Client: The target is a tail assembly chaperone from Kairosalinivirus, possibly just one domain of it: MADYEIQGYEFNLVPRTKANIDSVQSIIEDNEEKRRKMIQFVQDLAEDKDDPTDLDTDEAEAKAKEELGYAEVMNQWELRRAIFKEALSGPTDQLDMEQVTWDQLEEVRTDFLPPSMRYLDVLDAS

The starting binder is a nanobody: DVQLVESGGGLVQPGGSLRLSCAASESVFIVSNLAWYRQGPGEQRELVAVISVNGTTRYADSVKGRFTISRDNAKNMVYLLMSNLRPEDTAVYYCNRYRKEPWGQGTQVTVSS

Where do they meet?

Consultant: On a largely helical surface. The nanobody's CDR1 loop lies against target Arg35, Met38, Ile39, Val42 and Glu61 and reaches Asn75. CDR2 covers Gln43 and the stretch from Asp51 to Thr53, while CDR3 faces Thr53, Asp56 and Asp58. Numbering runs sequentially along each chain, without an antibody scheme. Every structure here, and every verdict on whether binding rises, falls or holds, is computed rather than measured.

Client: What does Arg97Asn do in the binder's CDR3?

Consultant: It is predicted to leave binding about the same. The short, neutral asparagine gives up the salt bridge to target Asp58, and binder Lys100 loses its bridge to Asp56. Neither seems essential, but with no gain, the starting design stays.

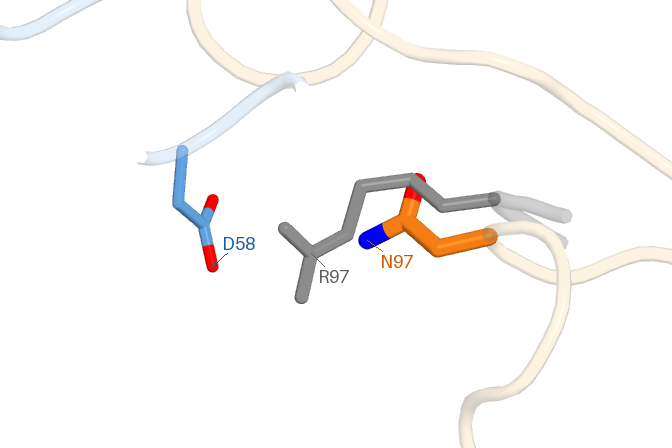
Arg97Asn near target Asp58, with the old side chain gray, the new one orange and target residues blue. Here and below, any dashes link polar atoms that lie close in one sampled model; the text follows the consensus of the predictions, so the two can differ.

Client: And Arg58Lys, in CDR2?

Consultant: Predicted binding holds steady, so arginine remains. Lysine keeps the salt bridge to target Asp51 and the hydrogen bond to Thr53, and also rests against that threonine. Either positive side chain appears to serve.

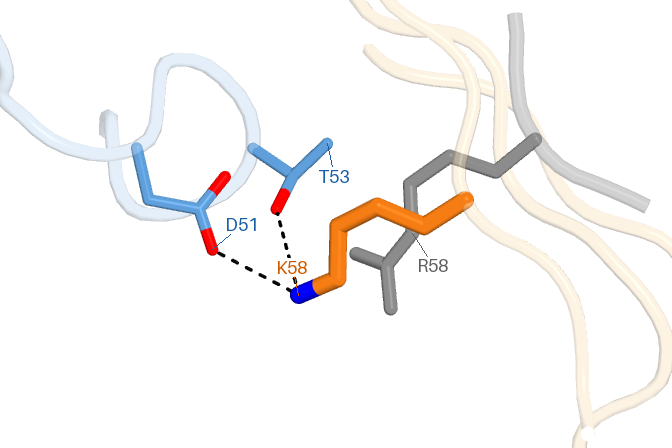
Arg58Lys with target Asp51 and Thr53.

Client: How does Val31Tyr fare in CDR1?

Consultant: It is predicted to preserve binding, and is not adopted. Tyrosine lies against target Met38, Val42 and Glu61 as valine does, so a ring fits but finds no new partner. Elsewhere, binder Asn54 gains contact with target Glu47, and Lys100 lets go of Asp56.

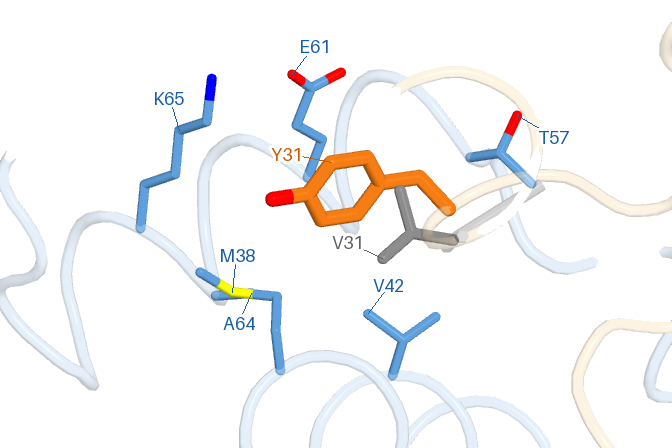
Val31Tyr among target residues including Met38, Val42 and Glu61.

Client: What about its neighbor, with Ile30Arg?

Consultant: That mutation is predicted to diminish binding, so it is dropped. Isoleucine sits against target Arg35 and Ile39, whereas the mutant has no reliable modelled pose. Repulsion between the binder's new arginine and Arg35 is a plausible cause.

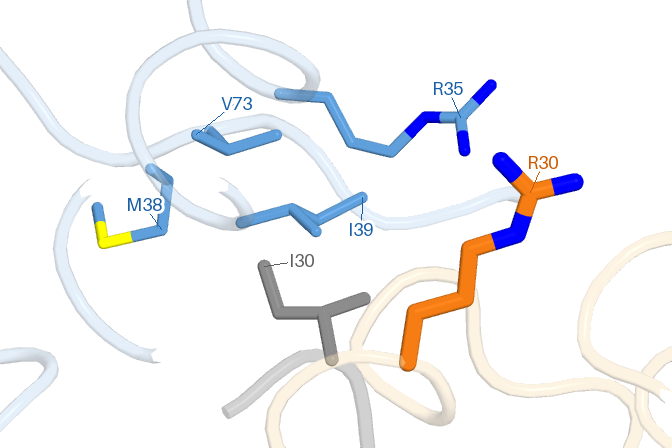
Ile30Arg near target Arg35 and Ile39.

Client: And Val31Ile?

Consultant: Binding is expected to stay level, and valine is retained. Isoleucine is slightly longer and similarly hydrophobic, and meets the same target residues: Met38, Val42 and Glu61.

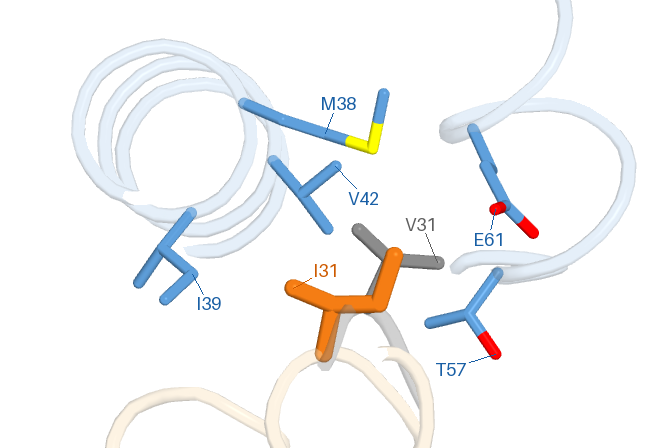
Val31Ile beside target Met38, Ile39, Val42, Thr57 and Glu61.

Client: What happens with Ile30Glu?

Consultant: Predicted binding is essentially unchanged. Glutamate forms a salt bridge with target Arg35 and still touches Ile39, but binder Val53 loses its backbone hydrogen bond to Gln43. That loss, or the cost of stripping water from a charge, may cancel the benefit. The starting design is still the best design so far.

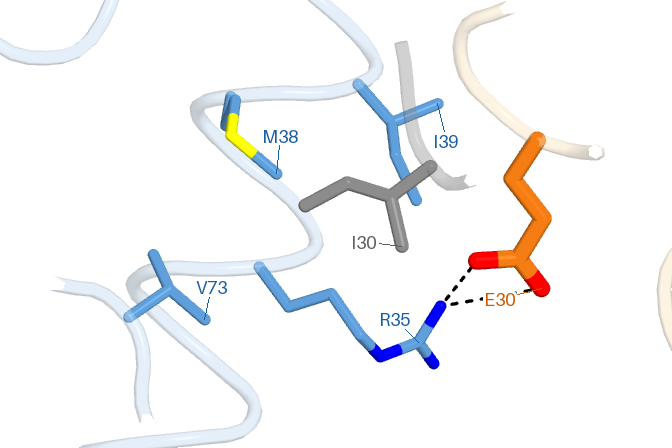
Ile30Glu near target Arg35 and Ile39.

Client: And Val31Ala?

Consultant: This mutant is predicted to diminish binding and is set aside. It cannot be placed on the target with confidence. Since valine, isoleucine and tyrosine all serve, alanine is probably too small to cover target Met38 and Val42.

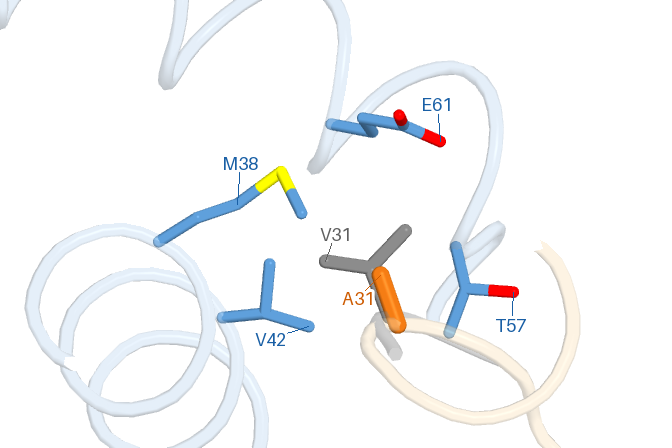
Val31Ala beside target Met38, Val42, Thr57 and Glu61.

Client: How about Tyr98Leu in CDR3?

Consultant: It is predicted to diminish binding, so tyrosine stays. The ring leans on target Thr53, and with leucine the binder's position becomes uncertain. A branched hydrophobic side chain may be a poor substitute for that broad, flat surface.

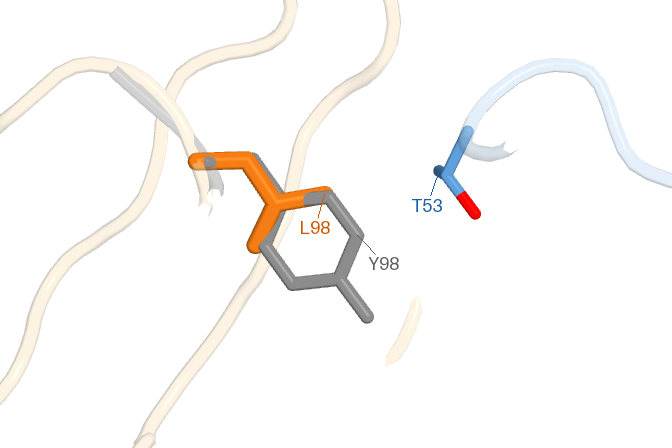
Tyr98Leu beside target Thr53.

Client: What does Asn33His do in CDR1?

Consultant: It is predicted to boost binding, making this the best design so far. Asparagine hydrogen-bonds to the backbone of target Thr53. Histidine instead bonds to the backbone of Pro52 and Leu55 while nestling against Thr53 and Thr57. Its ring offers both polar nitrogens and a flat face, which likely outweighs binder Val53 no longer resting against Gln43.

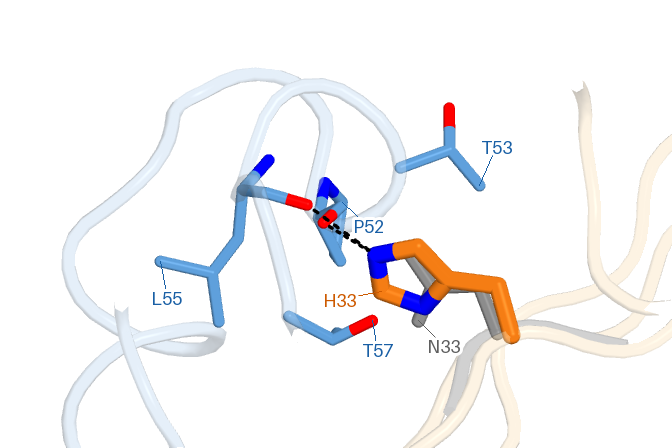
Asn33His with target Pro52, Thr53, Leu55 and Thr57.

Client: With His33 in place, what about Tyr98Lys?

Consultant: It is predicted to diminish binding sharply and is discarded. No dependable pose emerges to show what replaces tyrosine's contact with target Thr53. Both leucine and lysine lack the ring, which suggests that its shape matters, and lysine's charge may add a further penalty.

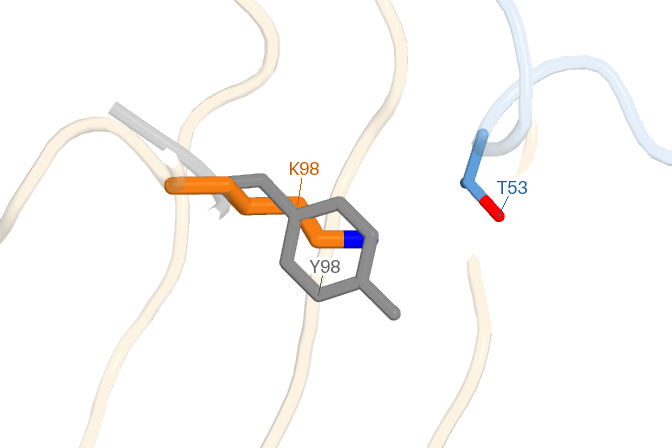
Tyr98Lys beside target Thr53.

Client: And Val28Tyr together with Val31Trp, both in CDR1?

Consultant: The pair is predicted to boost binding, and both join His33 in the best design so far. Val28 has no lasting target contact, and Tyr28 only grazes Glu61. Trp31 gives up valine's backbone hydrogen bond to Thr57, seen in the His33 design, but keeps Met38, Val42 and Glu61, extends to Ile39 and Val73, and hydrogen-bonds to Glu61. A broad indole with an NH donor suits a hydrophobic patch edged by an acid.

Elsewhere, binder Ser25 gains a backbone-to-backbone hydrogen bond with Gln76 and Val53 settles back against Gln43, while Val50 leaves Thr53 and Asn54 leaves Ala46. Tryptophan makes the richer contacts, but neither mutation appears alone, so the credit belongs to the pair.

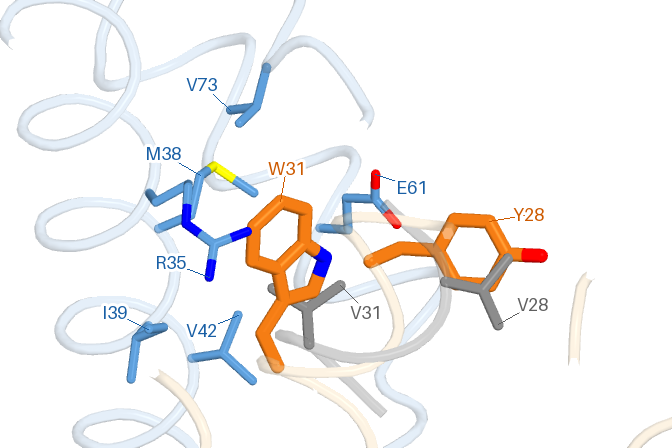
Val28Tyr and Val31Trp with target Arg35, Met38, Ile39, Val42, Glu61 and Val73.

Client: What does Arg58Lys do on this background?

Consultant: Again it is predicted to preserve binding, and arginine is kept. Here arginine only hydrogen-bonds to target Thr53. Lysine does that and bridges to Asp51, but binder Glu26 no longer rests against Asn75, which may offset the gain.

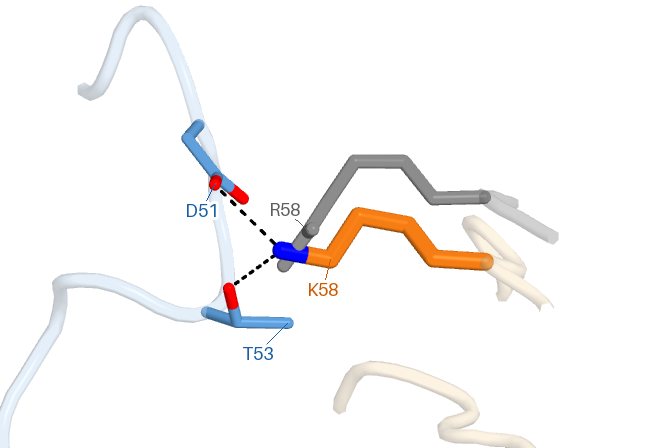
Arg58Lys beside target Asp51 and Thr53.

Client: And Ile30Asn?

Consultant: The mutation is predicted to boost binding and is carried into the best design so far. Asparagine stays against target Ile39 and replaces isoleucine's simple contact with Arg35 by a hydrogen bond. A neutral amide may satisfy that arginine at less cost than a charged group, although Ile30Glu was made on a different background.

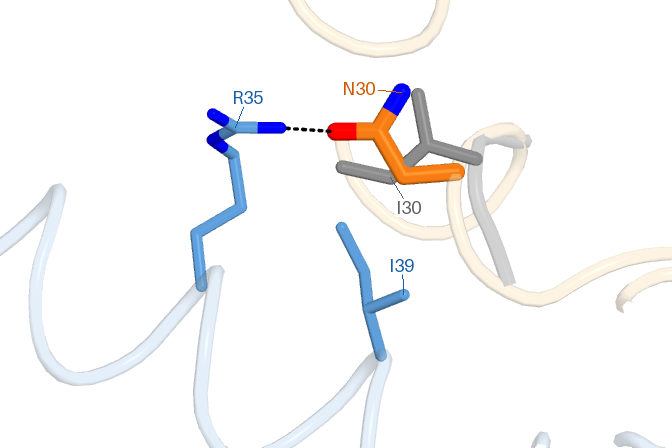
Ile30Asn with target Arg35 and Ile39.

Client: What about Ser52His in CDR2?

Consultant: It is predicted to diminish binding greatly, so serine remains. Binder Ser52 just brushes target Pro52 and Thr53. The new histidine presses against Pro52, as His33 now does too, but binder Arg58 loses its hydrogen bond to Thr53. The ring may crowd this stretch of the target, though the contacts hardly account for so large a drop.

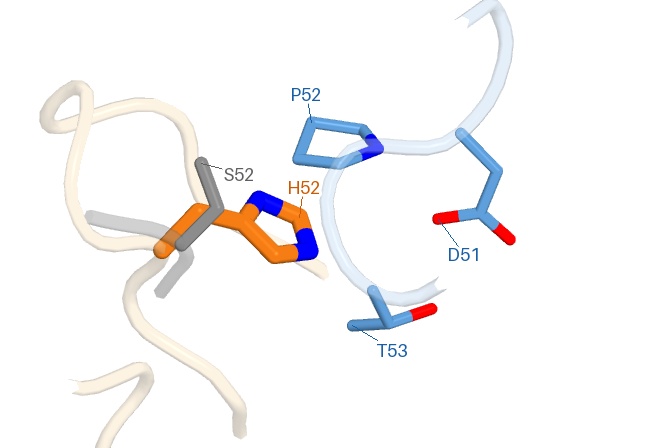
Ser52His near target Asp51, Pro52 and Thr53.

Client: How does Glu26Ile fare in CDR1?

Consultant: This mutant is predicted to diminish binding and is not kept. Glutamate lies against target Asn75 and hydrogen-bonds to it, whereas isoleucine scarcely reaches it and has no polar group to offer. Binder Asn54 gains a hydrogen bond to the backbone of Gln43, apparently too little to compensate.

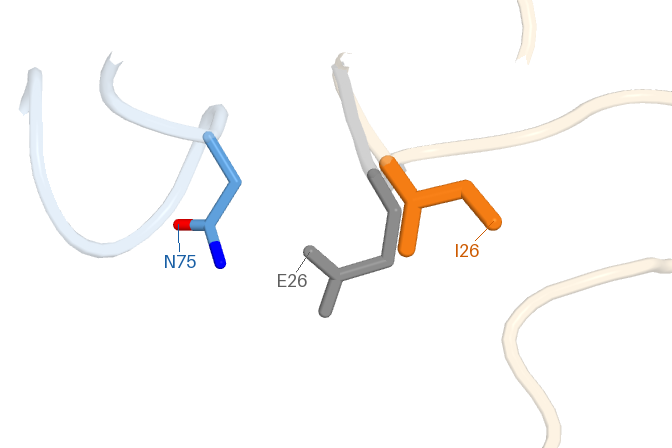
Glu26Ile beside target Asn75.

Client: And Thr56Ser in CDR2?

Consultant: Predicted binding is about the same, and threonine stays. Both side chains only skim target Pro52, so the methyl group seems to contribute little.

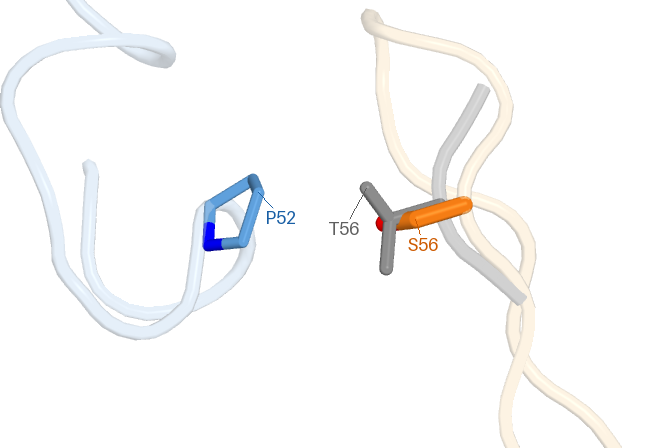
Thr56Ser beside target Pro52.

Client: Which design is best overall?

Consultant: The one carrying Val28Tyr, Ile30Asn, Val31Trp and Asn33His, all in CDR1. It is predicted to bind far better than the start, and its modelled interface is moderately confident. Its sequence is: DVQLVESGGGLVQPGGSLRLSCAASESYFNWSHLAWYRQGPGEQRELVAVISVNGTTRYADSVKGRFTISRDNAKNMVYLLMSNLRPEDTAVYYCNRYRKEPWGQGTQVTVSS

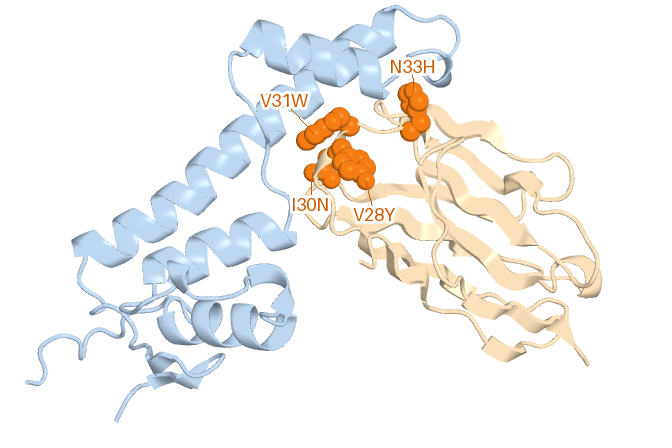
The final complex, with the target pale blue, the binder pale orange and side chains that differ from the start as orange spheres.

Client: So what does this target want from a binder?

Consultant: The predictions favor a CDR1 that combines close packing with hydrogen bonds. Binder position 31 needs at least valine's bulk against target Met38 and Val42, and does best as tryptophan alongside Tyr28. Position 33 favors histidine against the target's Pro52 to Thr57 stretch, position 30 a neutral amide facing Arg35, and position 26 a polar partner for Asn75, such as glutamate.

Beyond CDR1, they favor tyrosine at 98 against target Thr53 and a small residue at 52. Position 58 accepts arginine or lysine, 56 accepts threonine or serine, and Arg97's salt bridge looks dispensable. The changes to avoid, on these predictions, are arginine at 30, alanine at 31, isoleucine at 26 and leucine at 98, and especially lysine at 98 or histidine at 52.